# Design review: a minibinder against the carbon-monoxide dehydrogenase small subunit

## The starting design and its site

The starting design is a helical minibinder of 63 residues, modelled against the small subunit of carbon-monoxide dehydrogenase from Pseudomonadota. Every structure and binding effect described here is computed, not measured.

Target sequence: MTRRPITLTVNGRAETVLAEPRTHLADLLRGELLLTGTHIGCEHGVCGACTVEVDGAPARSCILHAGACEGSGIRTIEGFDADPVMAALREAFSAEHALQCGYCTPGMLVTARDIVLRLPEADEARVREELAGNLCRCTGYRGIVHAILRVLAERRAT

Starting binder sequence: PRMYSDRELMYVYRRANRLVRKEGDYREARRILEMAIAHTKDEHFLTVFRYLLRRAKEEIANQ

Helices 1 and 3 of the binder lie against strands near the target's N terminus and a neighbouring helix. From helix 1, M10 rests on target R3 and L18, while Y13, R14, N17 and R21 make polar contacts. From helix 3, H44, F45, T47 and V48 cover the patch around target P5 and L18, and Y51 and R55 meet the strand around target E15.

Each variant is compared with the template, meaning the best design so far.

## The target strand from R13 to L18

F45M/Y51R is predicted to bind more weakly than the starting design. In the template, binder F45 lies against target L18, and binder Y51 rests on target E15 and T16 and hydrogen-bonds to E15. The variant cannot be placed reliably. Trading two rings for flexible chains may loosen the packing, but neither mutation can be blamed individually.

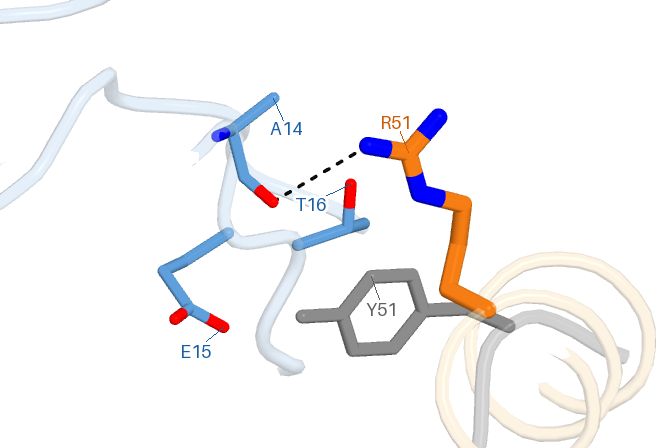
Binder Y51R beside target A14, E15 and T16, with the old side chain in gray, the new one in orange and target residues in blue. The close-ups each come from a single predicted structure, whose polar contacts are dashed; a bond that most other predictions lack is treated as absent in the text.

With Y13I, the modelled interface deteriorates. The binder's tyrosine leans on target L18 and hydrogen-bonds to both the L18 backbone and target E32. No dependable pose emerges with isoleucine, plausibly because its side chain can form neither bond.

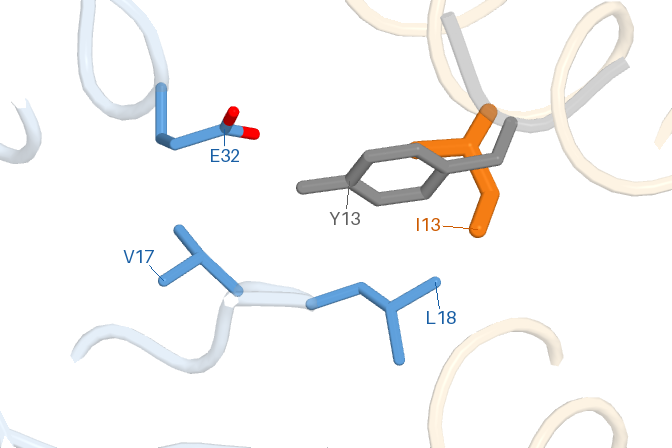
Y13I, overlaid on the template's pose, near target V17, L18 and E32.

Y51F comes out ahead in the prediction and becomes the template. Removing the hydroxyl gives up the hydrogen bond to target E15, but the ring keeps its contact with target E15 and T16 and adds A14. Binder R55 also gains a hydrogen bond to the target A14 backbone. The plain ring may let helix 3 settle better against the strand, outweighing the lost bond.

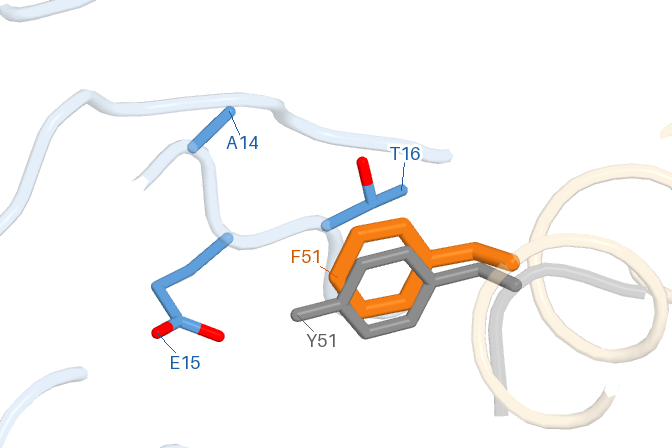
Y51F against target A14, E15 and T16.

Computed binding goes down with R55M. The binder's arginine forms a salt bridge with target E15, bonds to the A14 backbone and lies against target R13, whereas methionine only grazes R13 and E15. Arginine's interactions appear to be worth the cost of sitting near another positive charge.

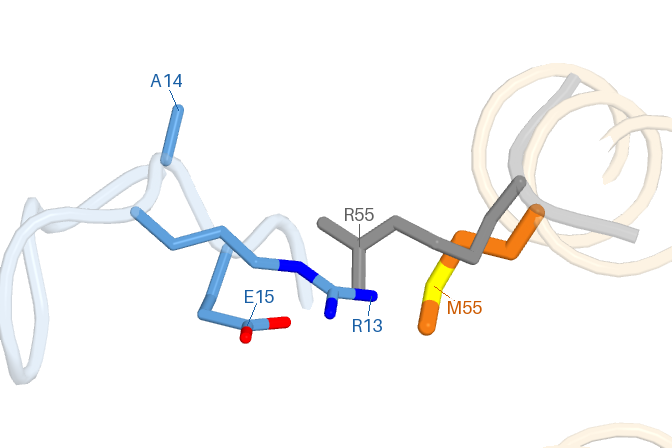
R55M beside target R13, A14 and E15.

Y13V is a poorer predicted binder than the template. Valine loses the hydrogen bonds to target L18 and E32 and scarcely reaches L18 at all. Elsewhere, binder R21 loses its bond to the target T16 backbone, and binder V48 its contact with target V17. This suggests that the tyrosine helps seat both helices.

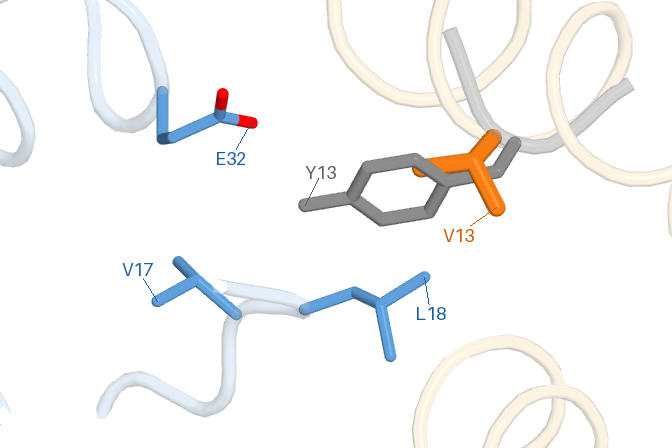
Y13V with target V17, L18 and E32.

R21A/F51L comes out far behind in the prediction. Binder R21 normally pairs with target E15, bonds to the T16 backbone and rests on target L33, while binder F51 covers target A14 to T16. The variant has no reliable placement. Alanine cannot replace the arginine's polar contacts, though the leucine may share responsibility.

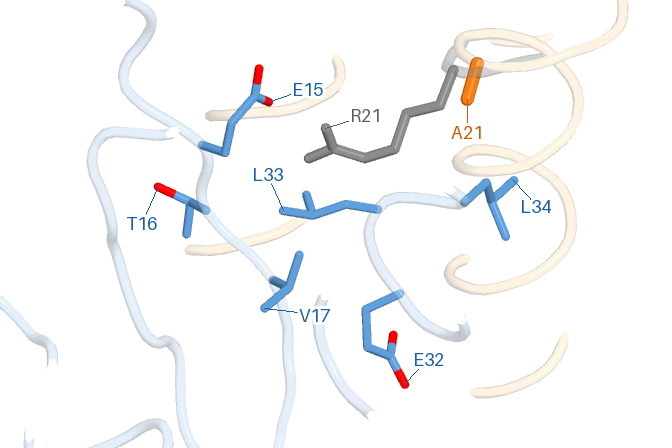
R21A, overlaid on the template's pose, near target E15, T16 and L33.

R21E is predicted to bind much more weakly. Its pose is uncertain, but chemistry offers a likely reason: glutamate cannot donate arginine's hydrogen bond to the target T16 backbone, and it would repel target E15 where there was a salt bridge.

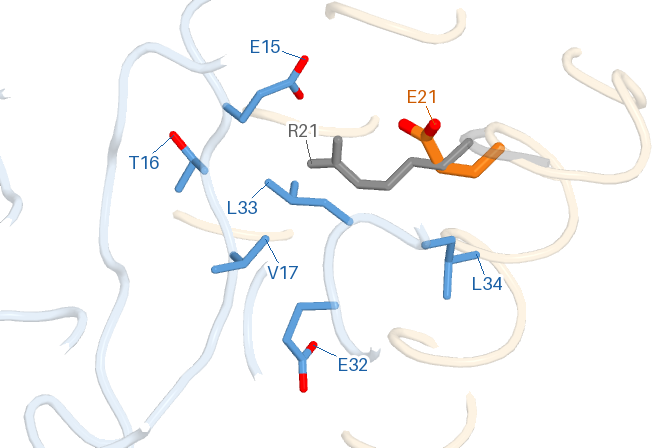
R21E, superposed on the template, with target E15, T16 and L33.

The modelled interface deteriorates sharply with N17Y/F51Q. In the template, binder N17 hydrogen-bonds to the backbone of target E32, and binder F51 lies along the strand. The variant finds no convincing position. Tyrosine may be too bulky for the first site, or glutamine too polar for the second, and this pair cannot distinguish the two.

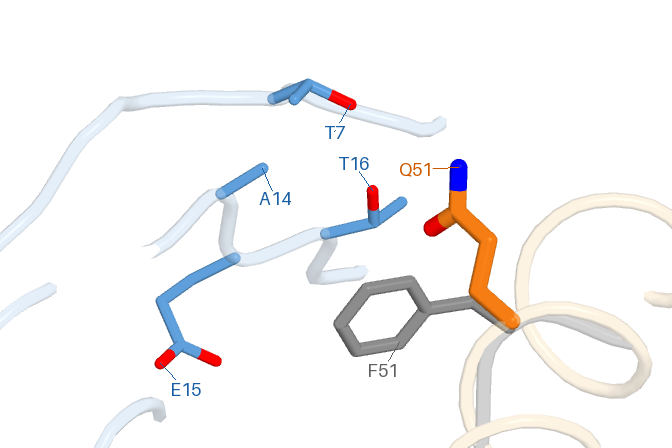
F51Q, overlaid on the template's pose, near target T7, A14, E15 and T16.

R18V/R55T lowers computed binding. Binder position 18 only brushes target L34 with either side chain. Threonine at 55 keeps just a faint contact with target R13, giving up the E15 salt bridge and the A14 backbone bond, and binder R21 loses its bond to target T16. The contacts point toward position 55, in line with R55M, although a contribution from R18V remains possible.

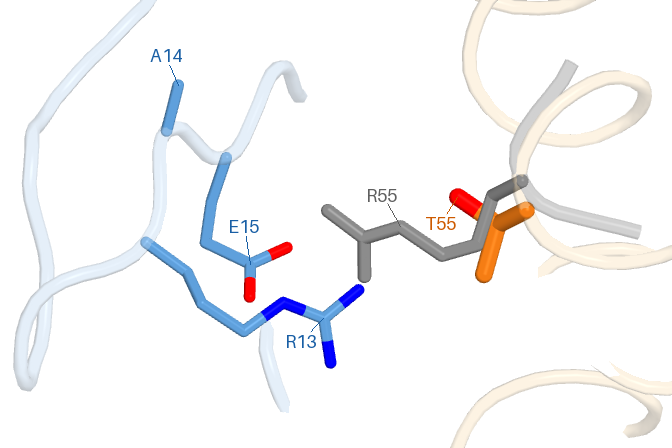
R55T beside target R13, A14 and E15.

## The two ends of the helix 3 contact

H44S/F51N is a much poorer predicted binder. Binder H44 hydrogen-bonds to the backbone of target R3 and sits against R4 and P5, two helical turns from the F51 ring. Smaller polar residues may strip packing from both places, but the variant's pose is too uncertain to tell.

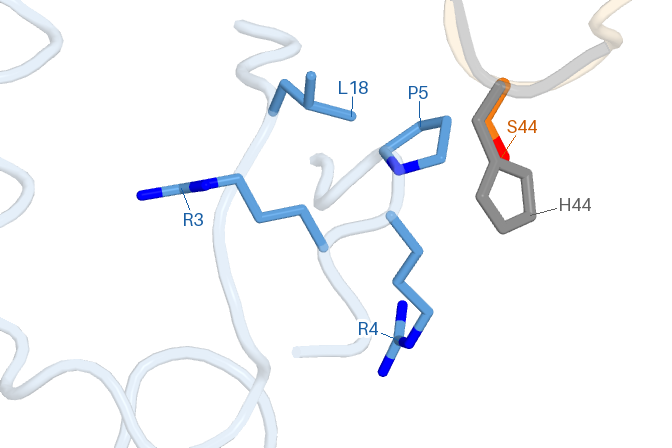
H44S near target R3, R4, P5 and L18.

With L19A/H44N, the modelled interface improves, and both mutations join Y51F in the template. Asparagine retains the histidine's bond to the target R3 backbone and its contact with R4 and P5. Binder position 19 has no lasting target contact before or after. The contacts therefore do not explain the gain, and neither mutation can take sole credit.

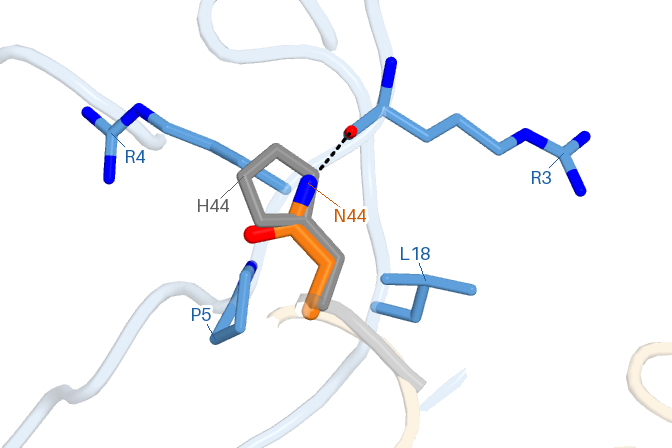
H44N near target R3, R4, P5 and L18.

Computed binding drops steeply with F51K/R55Y. The pair removes both the ring over target A14 to T16 and the arginine that pairs with target E15, and no trustworthy pose results. A ring and a positive charge are still present, in exchanged positions, which suggests that their exact placement matters.

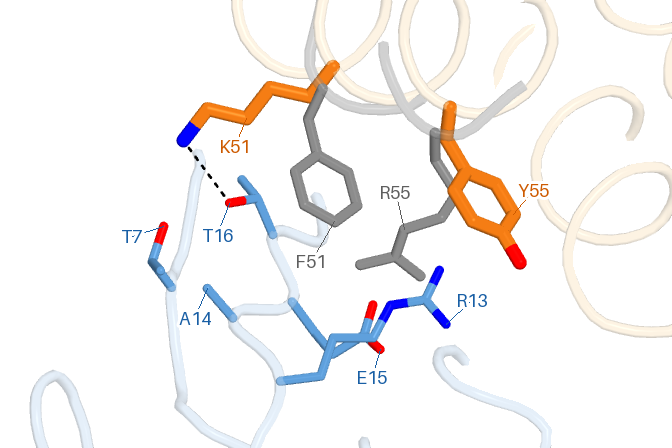
F51K/R55Y alongside target R13, A14, E15 and T16.

## The interface rim and helix 2

R14K falls behind the template in the prediction. Binder R14 forms a salt bridge with target E32 in the starting design, but it holds no steady contact in the current template, and neither does lysine. The charge is conserved, and the contacts leave the loss unexplained.

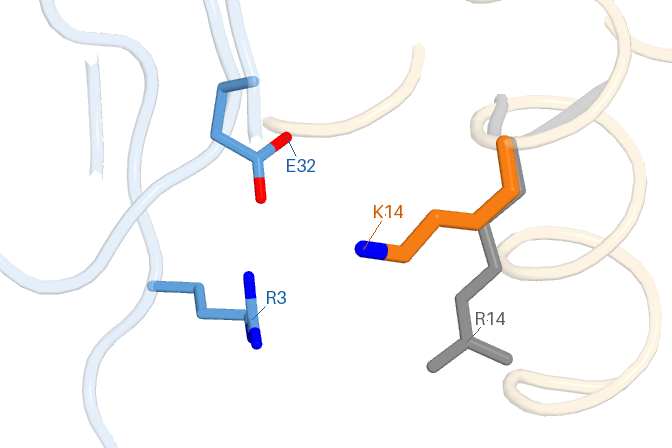
R14K with target R3 and E32.

M35R is predicted to bind more tightly and is carried into the template. This position lies on binder helix 2, where neither residue makes a persistent contact with the target. An effect on the binder's fold or overall charge is conceivable, but no direct interaction accounts for the result.

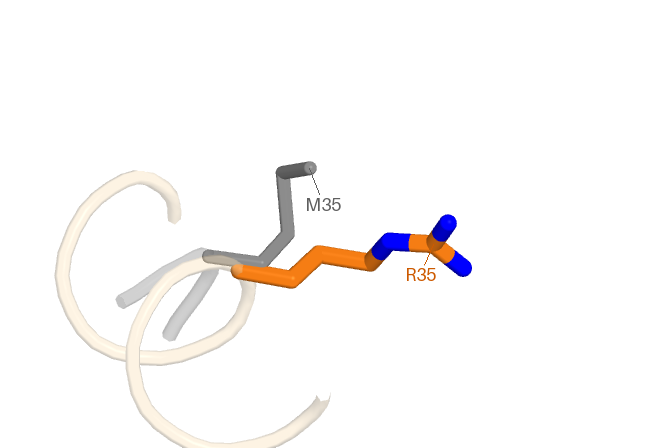
M35R on the binder, with no target residue close enough to be drawn.

## The target's N-terminal segment and adjoining strand

N44W makes a poorer predicted binder. Tryptophan spreads across target T2, R3, R4 and P5 but loses the hydrogen bond to the R3 backbone. Both histidine and asparagine make that bond, so it seems to matter more here than broader coverage.

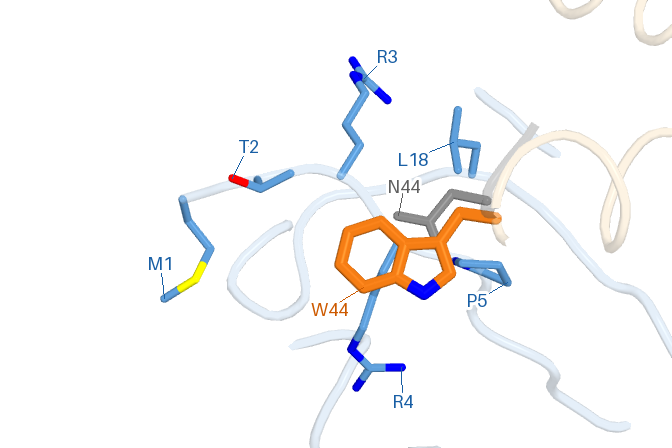
N44W against target T2, R3, R4 and P5.

For N44F/R55D, the modelled interface deteriorates greatly. Phenylalanine stays against target R4 and P5 without bonding to R3. Aspartate gains a salt bridge with target R13, but loses the A14 backbone bond and puts a negative charge near target E15. Pairing with R13 appears a poor exchange for pairing with E15, although the two mutations' effects cannot be separated.

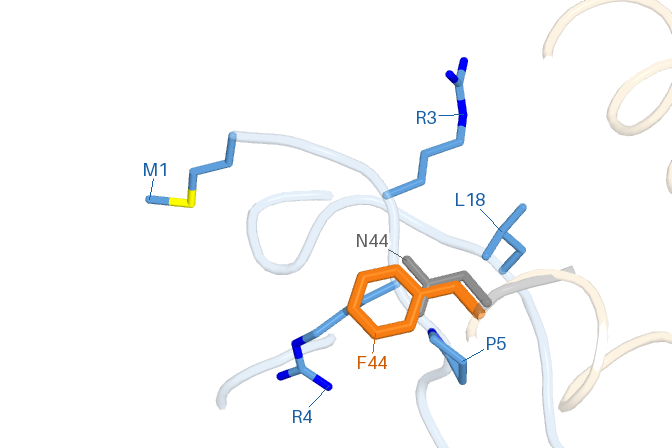
N44F near target R3, R4, P5 and L18.

F51K on its own is predicted to bind far more weakly. Of the ring's contacts with target A14, E15 and T16, lysine keeps only T16, and binder R55 loses its bond to the A14 backbone. Lysine forms no salt bridge with target E15. Despite the nearby acid, this site seems to favor a flat nonpolar surface over a complementary charge.

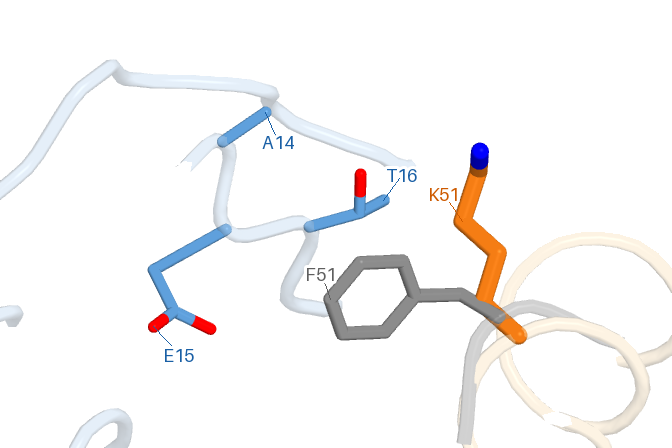
F51K beside target A14, E15 and T16.

## Helix 2, behind the contact face

E34K leaves computed binding about the same, and the template keeps its glutamate. Neither side chain engages the target consistently, which fits a neutral result. It also suggests that adding positive charge to helix 2 is not enough to explain the effect of M35R.

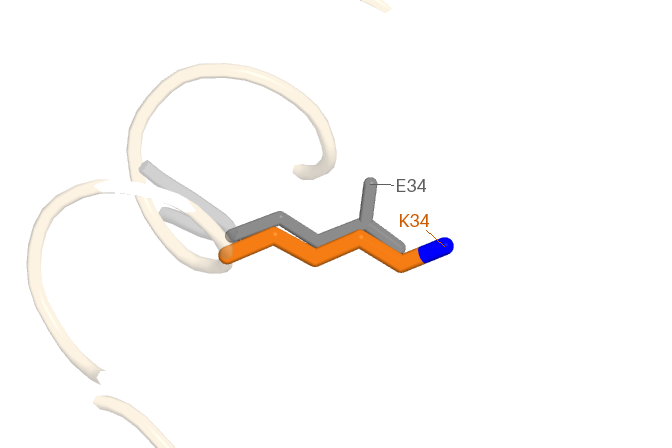
E34K on the binder, with no target residue near enough to be shown.

## The whole interface

The best design carries L19A/M35R/H44N/Y51F. It is a far better predicted binder than the starting design, and its interface is modelled with confidence. The starting contacts are largely retained, including the salt bridge from binder R14 to target E32. Binder F51 and R55 now also engage target A14, and binder K22 rests on target L34.

Best binder sequence: PRMYSDRELMYVYRRANRAVRKEGDYREARRILERAIAHTKDENFLTVFRFLLRRAKEEIANQ

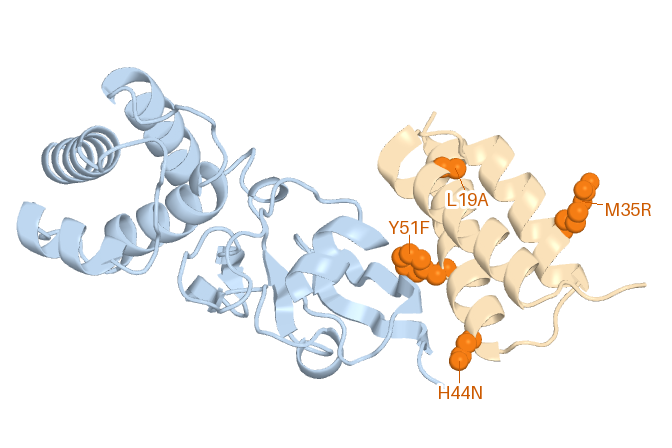
The whole final complex, with the target in pale blue, the binder in pale orange and the side chains that differ from the start as orange spheres.

## What this target wants

The predictions favor a binder that hydrogen-bonds to the target's exposed backbone at R3, A14, T16, L18 and E32. On binder helix 1, that means a tyrosine at 13, combining packing with hydrogen bonds, and an arginine at 21, reaching target E15 and T16. Arginine is also preferred to lysine at 14. Binder N17 supplies the E32 backbone bond, while M10, F45, T47 and V48 cover the patch around target P5 and L18, though none of these is tested alone.

On helix 3, the predictions favor a compact hydrogen-bonding residue such as asparagine at 44, phenylalanine at 51 and arginine at 55. Away from the interface, binder R35 is favored and A19 accompanies N44, for reasons the contacts do not reveal.

The predictions argue against small aliphatic residues at binder position 13, acidic residues facing target E15, and large hydrophobic rings at 44. They also disfavor giving up the arginine at 21 or 55, or replacing the ring at 51 with a polar or charged chain.